Scientist: The target is YybR, a putative helix-turn-helix transcriptional regulator. Its site combines an arginine-rich helical surface with neighboring strands that carry valines.

The target sequence is: MAGETIPLEKSLSAIETTVATIGGKWKPVLMFHLLSGAKRFSELQKLMPGASDRMLARSLRELENDAILRREVFTSAPVRVEYSLTKDGMSLIPVLNVMSEWGQARNGSDETIEPTSVFDALLPTFGG

The starting minibinder, 64 residues long, is: MSEAFERRARQAVREFFRPERLDPGNLDAGFEHLAGTIADFEAAGDEEADVRDVIIVFEDRLLQ

Folding the sequences together gives this model.
């Protein structure tokens, strides 16, 4: 803290902001699934069977409140509700990538770069 | 769930069924479906559930 430690305090505050926005068991995983496009609640349930309906709904609400995702209601028949990442949500892709890389290394899996992963399937479309 | 919670949830359902979003034909059926969703949250013991969480689950079940 002494001397030129103000940058460290700002770094800690910044990490706290990120954790407050996307922290928790389900929010990063939910964002991962939305990288491939808009999804209905039922589609997210199938992709995340470990999350109860209540926990999934809470995660969606909180991410919407933080403007990380948007909820859209399409009123043409049939009516549907879809969730998708906002521009701010898409800006978190580098963070999600690093989280995934760290987790893959910790798991010790040689399968971390399979073409069928969501990240691998999306890499050509992101442009980096 | 408190009466205030249920009142807010019913209001949110009325807004969901507004003409620009849905032409539901039977608002009473919507309220019965909502009551079932609230009961599921109550059975889980989630006293800290936000009304919006209930509405998100309700919308999904209604539009299945």

How does it sit there?

Colleague: Its third helix lies across target Phe41, Ala57 and Arg61, while its aspartates pair with target Arg54, Arg58 and Arg61. All structures and effects of changes here are computed predictions, not measurements.

Scientist: The first step puts phenylalanine in place of binder Asp50 and lysine in place of Asp60. What happens?

Colleague: Asp50 forms a salt bridge with target Arg61; Asp60 touches target Phe41 and hydrogen-bonds to the Ser42 backbone. Predicted affinity falls relative to the parent, the best design so far, and no reliable pose emerges. Losing two acids may suit this basic surface poorly.

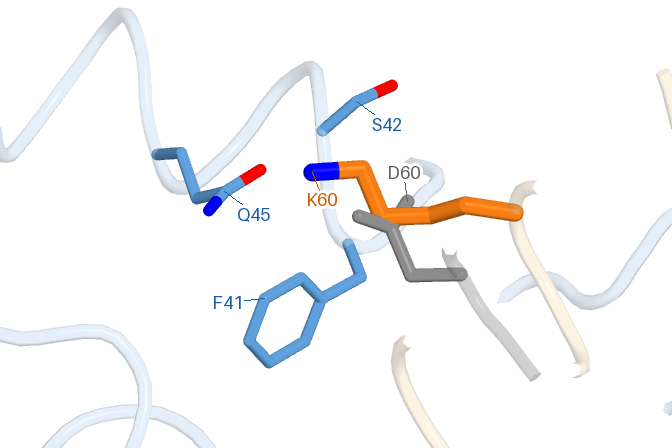
Lysine (orange) in place of Asp60 (gray), overlaid on the parent's pose, with target Phe41, Ser42 and Gln45 (blue). Throughout, dashed lines are the polar contacts of just the one model drawn; the text goes by what most predictions agree on, which may be fewer bonds.

Scientist: What about aspartate in place of binder Phe41, lysine in place of Val57 and glutamine in place of Asp60?

Colleague: The first two originally touch target Arg54 and Asp53 respectively, and Asp60 meets target Phe41 and Ser42. The combination is expected to hurt. Its placement is uncertain, so contacts cannot say why.

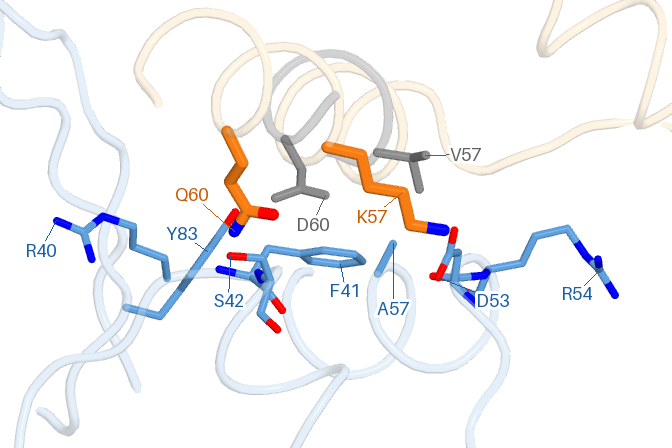
Glutamine in place of Asp60 and lysine in place of Val57, on the parent's pose near target Phe41, Ser42 and Asp53.

Scientist: And glutamate in place of binder Phe16, serine in place of Phe41 and glutamate in place of Asp60?

Colleague: The two rings graze target Val81 and rest on target Arg54 respectively, while Asp60 bonds to target Ser42. Predicted affinity is lower, without a dependable pose. Removing both rings may cost packing, possibly within the binder too.

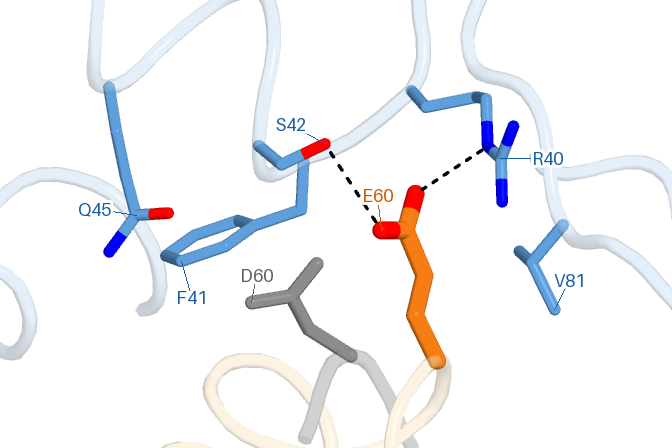
Glutamate in place of Asp60, with target Phe41, Ser42 and Gln45.

Scientist: Next is glycine in place of binder Arg21, with histidine in place of Asp60.

Colleague: Arg21 lies against target Thr75, near the similarly charged Arg71; Asp60 bonds to target Ser42. Predicted affinity is about the same, so the parent stays. Gly21 makes no lasting contact, His60 touches target Phe41 and Ser42 without the hydrogen bond, and binder Asp46 leaves target Arg54. Reduced repulsion may offset those losses.

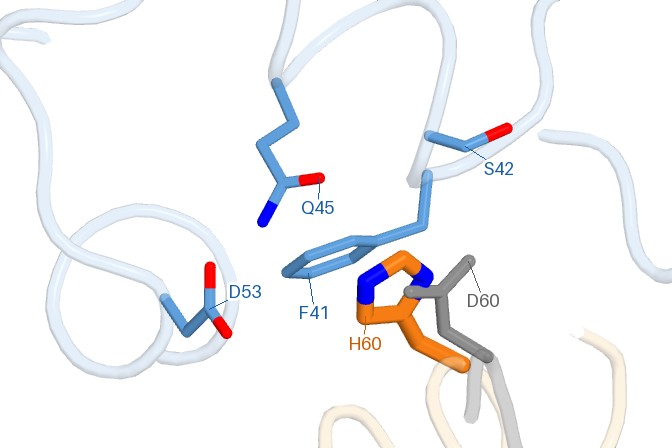
Histidine in place of Asp60, with target Phe41, Ser42, Gln45 and Asp53.

Scientist: What of glutamate in place of binder Pro19, isoleucine in place of His33 and histidine in place of Asp60?

Colleague: Only Asp60 has steady partners, target Phe41 and Ser42. Predicted affinity rises sharply, and this becomes the parent. His60 touches both and hydrogen-bonds to target Gln45, while binder Glu20 gains target Val73. Glu19 and Ile33 make no steady target contact but might stabilize their helices. Histidine brought no net gain in the previous step, so it cannot take sole credit.

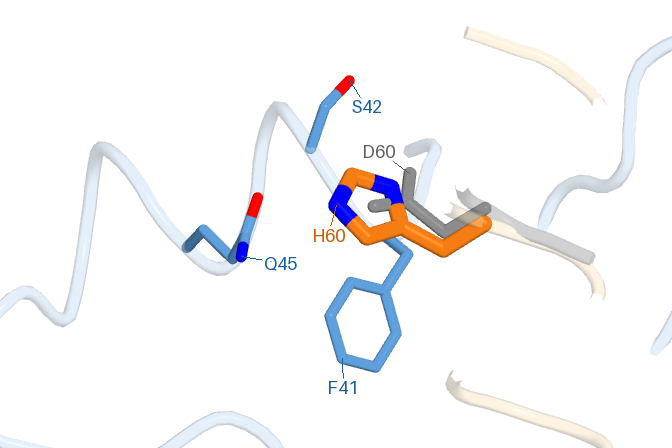
Histidine in place of Asp60, with target Phe41, Ser42 and Gln45.

Scientist: Then isoleucine in place of binder Glu20, lysine in place of Phe41 and asparagine in place of Asp53?

Colleague: Glu20 touches target Val73, Phe41 touches target Arg54, and Asp53 pairs with target Arg58 and Arg61. Predicted affinity is far lower. Ile20 shifts to target Val79, Lys41 sits against target Arg54, and Asn53 touches target Arg61 with neither salt bridge. Lost attraction and added repulsion are plausible causes.

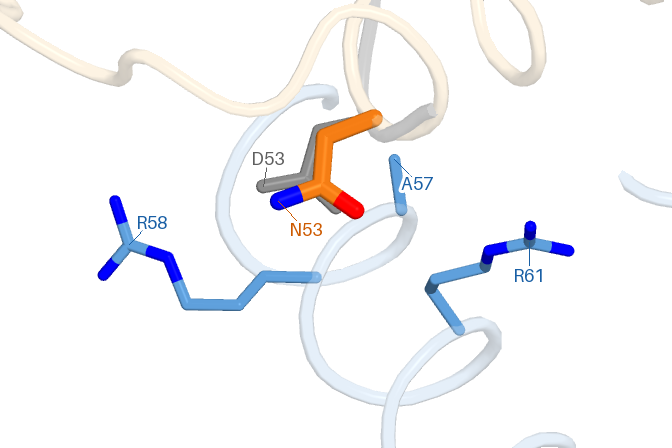
Asparagine in place of binder Asp53, with target Ala57, Arg58 and Arg61.

Scientist: How about tyrosine in place of binder Phe41 and glutamine in place of Asp50?

Colleague: The old residues rest against target Arg54 and Arg61 respectively. The pair is expected to help, and both carry forward. Those contacts persist, and Gln50 adds a hydrogen bond to Arg61. Binder Glu48 takes over the salt bridge to target Arg58 from binder Asp53, and binder Arg52 pairs with target Glu64. This rearranged polar network may explain the gain.

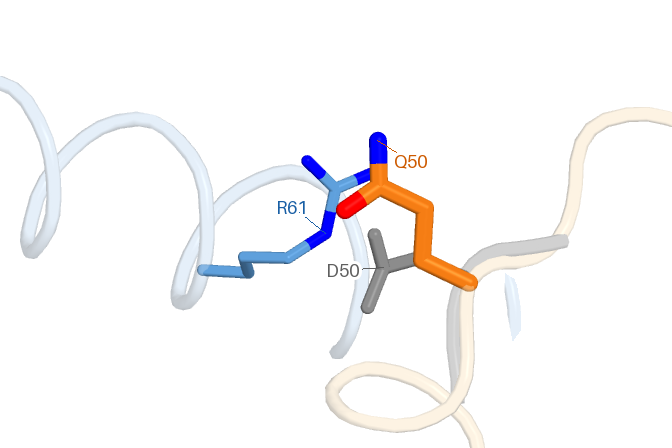
Glutamine in place of Asp50, with target Arg61.

Scientist: What does serine in place of binder Asp53 do alone?

Colleague: The aspartate lies against target Arg58 and Arg61, pairing with the latter. Predicted affinity falls steeply, and no trustworthy pose remains. Serine is short and neutral, so it probably cannot satisfy those arginines.

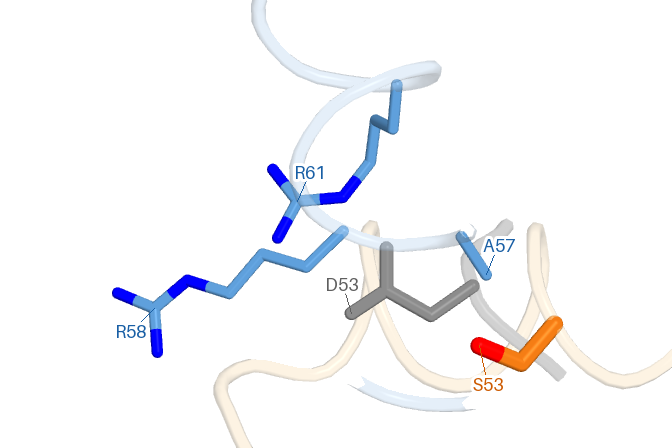
Serine in place of binder Asp53, on the parent's pose near target Ala57, Arg58 and Arg61.

Scientist: And valine in place of binder Ile56?

Colleague: Ile56 nestles among target Phe41, Ala57, Leu60 and Arg61. Predicted affinity is much lower. Valine keeps the first two but no longer reaches Leu60 or Arg61. Being just one carbon smaller seems to leave this hydrophobic patch underfilled.

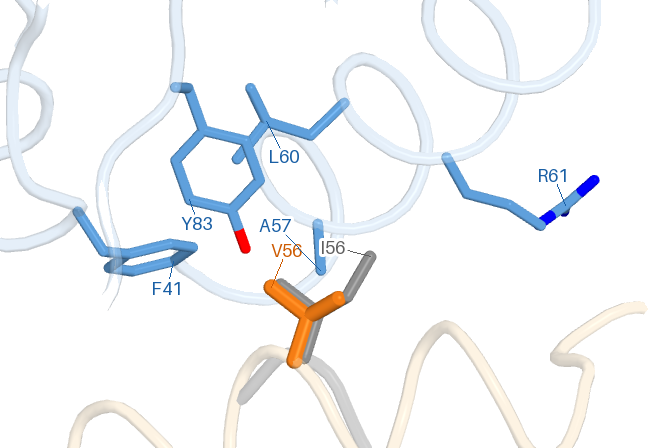
Valine in place of Ile56, with target Phe41, Ala57, Leu60 and Arg61.

Scientist: What about leucine in place of binder Ile56, with histidine in place of Val57?

Colleague: Ile56 occupies that same patch, and Val57 touches target Asp53. These changes are expected to hurt badly, and the binder's position becomes uncertain. Leucine's different branching may fit poorly, though the bulkier histidine could also be responsible.

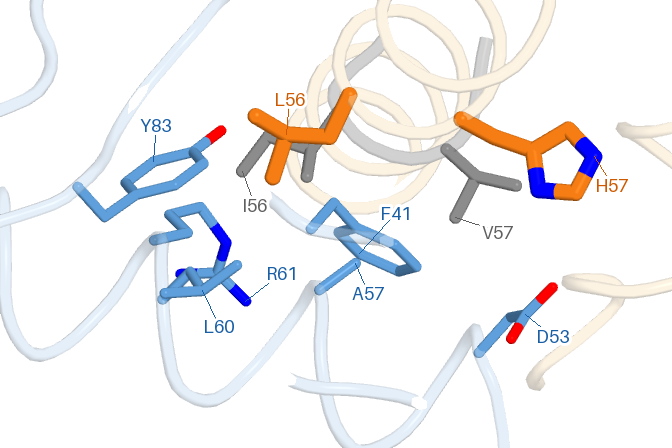
Leucine in place of Ile56 and histidine in place of Val57, on the parent's pose near target Phe41, Asp53 and Leu60.

Scientist: Next comes aspartate in place of binder Glu20 and valine in place of Glu59.

Colleague: Glu20 rests on target Val73, and Glu59 forms a salt bridge with target Arg71. Predicted affinity falls a long way. Asp20 only brushes target Thr75, and Val59 has no steady partner. The lost charge pair is a likely contributor, but it is not isolated.

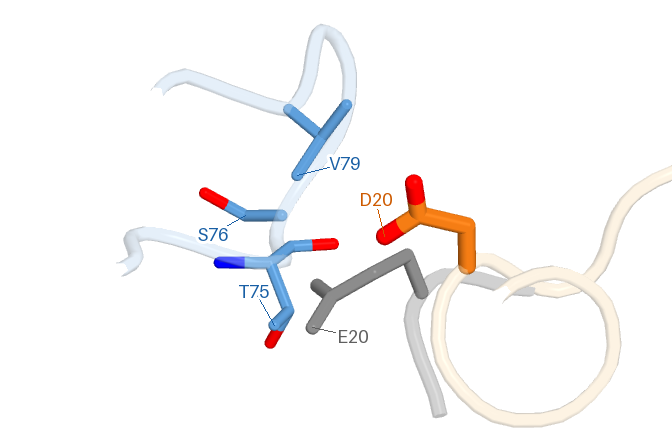
Aspartate in place of Glu20, with the parent overlaid on the new pose near target Thr75, Ser76 and Val79.

Scientist: And leucine in place of binder Asp53, tyrosine in place of Leu63 and arginine in place of Gln64?

Colleague: Asp53 pairs with target Arg61, Leu63 contacts target Val79 and Arg80, and Gln64 has no regular partner. Predicted affinity is far lower, with no credible pose. Losing the aspartate may be enough, judging from serine there.

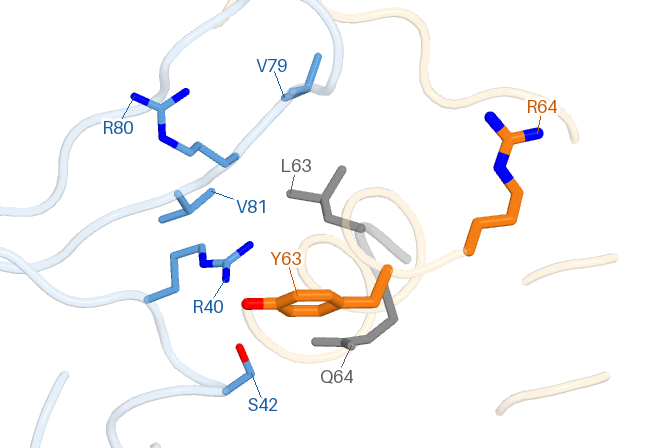
Tyrosine in place of Leu63 and arginine in place of Gln64, on the parent's pose near target Val79, Arg80 and Val81.

Scientist: What of glutamine in place of binder Arg52, arginine in place of Glu59 and isoleucine in place of His60?

Colleague: The originals make polar links to target Glu64, Arg71 and Gln45 respectively. This step is expected to hurt greatly, and the pose is unresolved. It probably sacrifices those links while bringing a positive charge toward target Arg71.

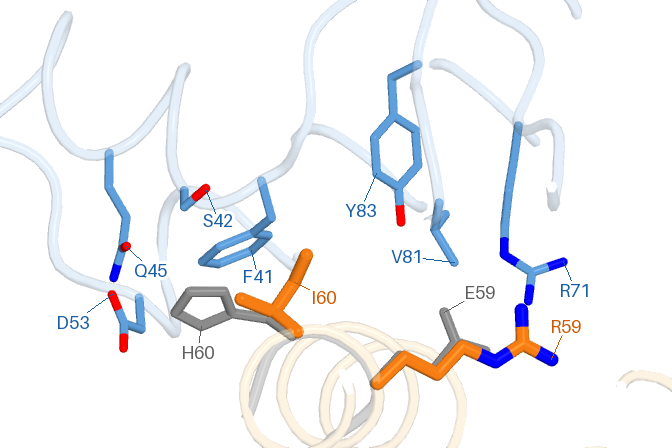
Isoleucine in place of His60 and arginine in place of Glu59, on the parent's pose near target Phe41, Gln45 and Arg71.

Scientist: Then glutamate in place of binder Tyr41 and tyrosine in place of Asp53?

Colleague: Tyr41 leans on target Arg54, and Asp53 on target Arg58 and Arg61. Predicted affinity falls sharply, leaving no reliable placement. Net charge is preserved, which suggests that where the acid sits matters.

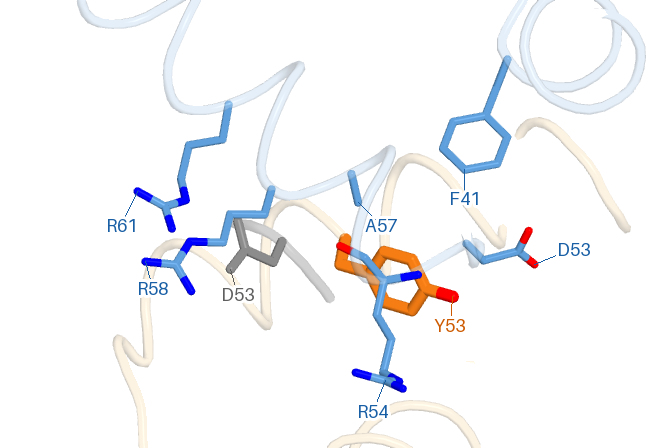
Tyrosine in place of binder Asp53, on the parent's pose near target Arg54, Arg58 and Arg61.

Scientist: How does alanine in place of binder Glu20 fare?

Colleague: Glu20 lies against target Val73. Predicted affinity is higher, making this the parent. Ala20 only skims target Val73, Thr75 and Val79, but binder Phe16 now settles on target Val73 and Val81, and binder Glu19 pairs with target Arg71. Binder His60 loses its packing against target Gln45 but keeps the hydrogen bond. A small, neutral side chain may let its neighbors approach the strands.

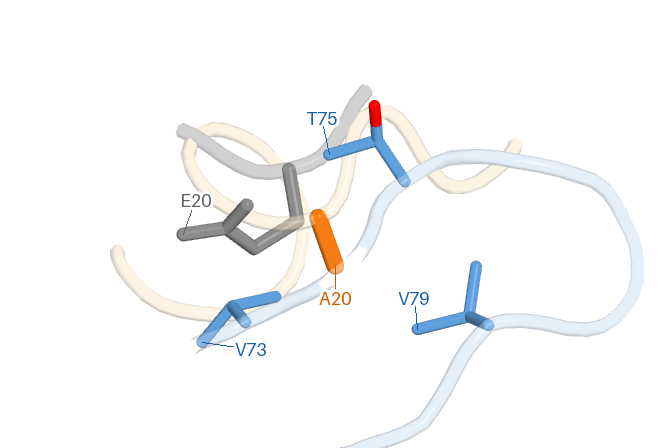
Alanine in place of Glu20, with target Val73, Thr75 and Val79.

Scientist: And histidine in place of binder Arg52?

Colleague: Arg52 touches target Arg61 and pairs with target Glu64, but sits near target Arg71. Predicted affinity is essentially unchanged, so the parent stays. His52 keeps only the Arg61 contact, and binder Asp46 loses packing against target Arg54. Less repulsion may balance the missing salt bridge.

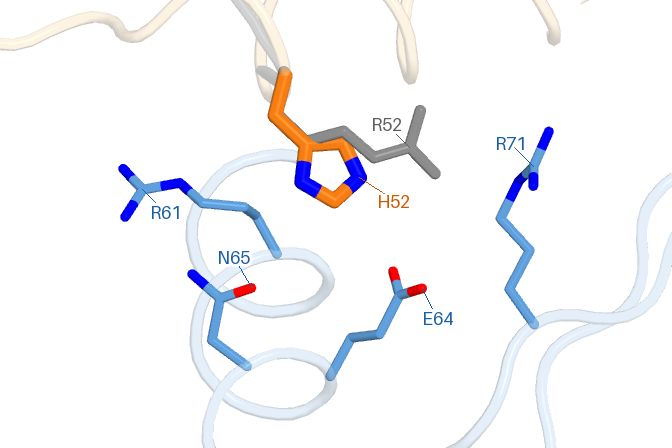
Histidine in place of Arg52, with target Arg61, Glu64, Asn65 and Arg71.

Scientist: What about aspartate in place of binder Glu19?

Colleague: Glu19 pairs with target Arg71 and touches target Val73. Predicted affinity holds roughly level, and the change is not kept. Asp19 merely grazes target Thr75, so the lost contacts seem to contribute little.

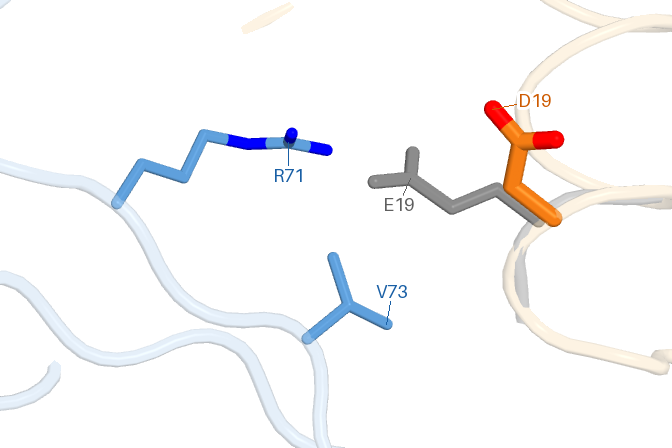
Aspartate in place of Glu19, with target Arg71 and Val73.

Scientist: Next is leucine in place of binder Phe16 and aspartate in place of Arg52.

Colleague: Phe16 covers target Val73 and Val81, while Arg52 meets target Arg61 and Glu64. Predicted affinity falls. Leu16 only brushes target Arg71, and Asp52 retains target Arg61 alone. Binder His60 regains packing against target Gln45, but binder Leu63 leaves target Arg80. Either uncovering the valines or placing an acid near target Glu64 could be responsible.

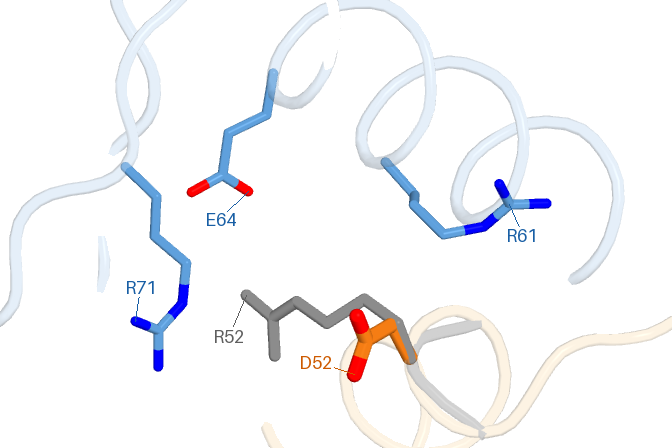
Aspartate in place of Arg52, with target Arg61, Glu64 and Arg71.

Scientist: And tyrosine in place of binder Asp53 by itself?

Colleague: The aspartate still touches target Arg58 and pairs with target Arg61. The change is expected to hurt severely, and no dependable pose results. As with serine, the missing negative charge is the likeliest cause.

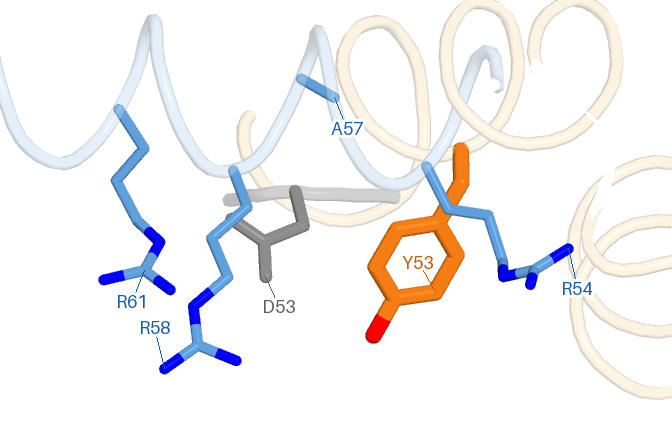
Tyrosine in place of binder Asp53, on the parent's pose near target Ala57, Arg58 and Arg61.

Scientist: Which design ranks highest overall?

Colleague: The one carrying Glu19, Ala20, Ile33, Tyr41, Gln50 and His60. Its predicted affinity is far higher than the start's, and its interface is modelled with confidence.

Its sequence is: MSEAFERRARQAVREFFREARLDPGNLDAGFEILAGTIADYEAAGDEEAQVRDVIIVFEHRLLQ

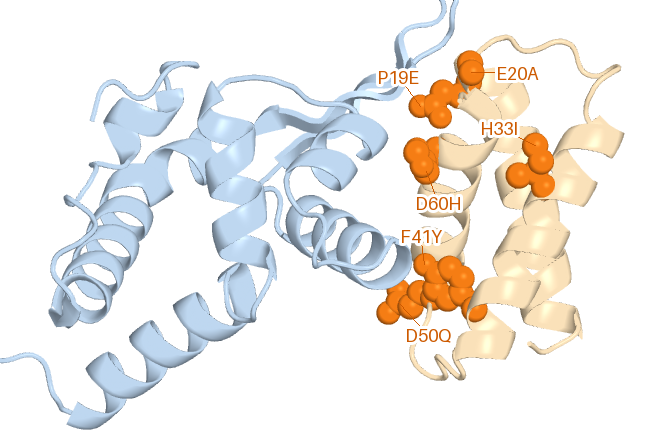
The whole final complex, with the target pale blue, the binder pale orange and side chains that differ from the start as orange spheres.

Scientist: So what does this target want from a binder?

Colleague: The predictions most clearly favor two residues on the binder's third helix: Asp53 against target Arg58 and Arg61, and Ile56 filling the patch at target Phe41, Ala57 and Leu60. They also favor a small Ala20, with binder Phe16 reaching target Val73 and Val81.

Combined changes give less direct support for an aromatic residue at binder position 41 against target Arg54, Gln50 bonding to target Arg61, Glu59 pairing with target Arg71, and His60 beside target Phe41 and Gln45. The binder tolerates aspartate at position 19 and histidine at 52, so not every modelled salt bridge is needed. The predictions argue against removing the acid at binder position 53, shrinking Ile56 and, less certainly, adding positive charge opposite the target's arginines.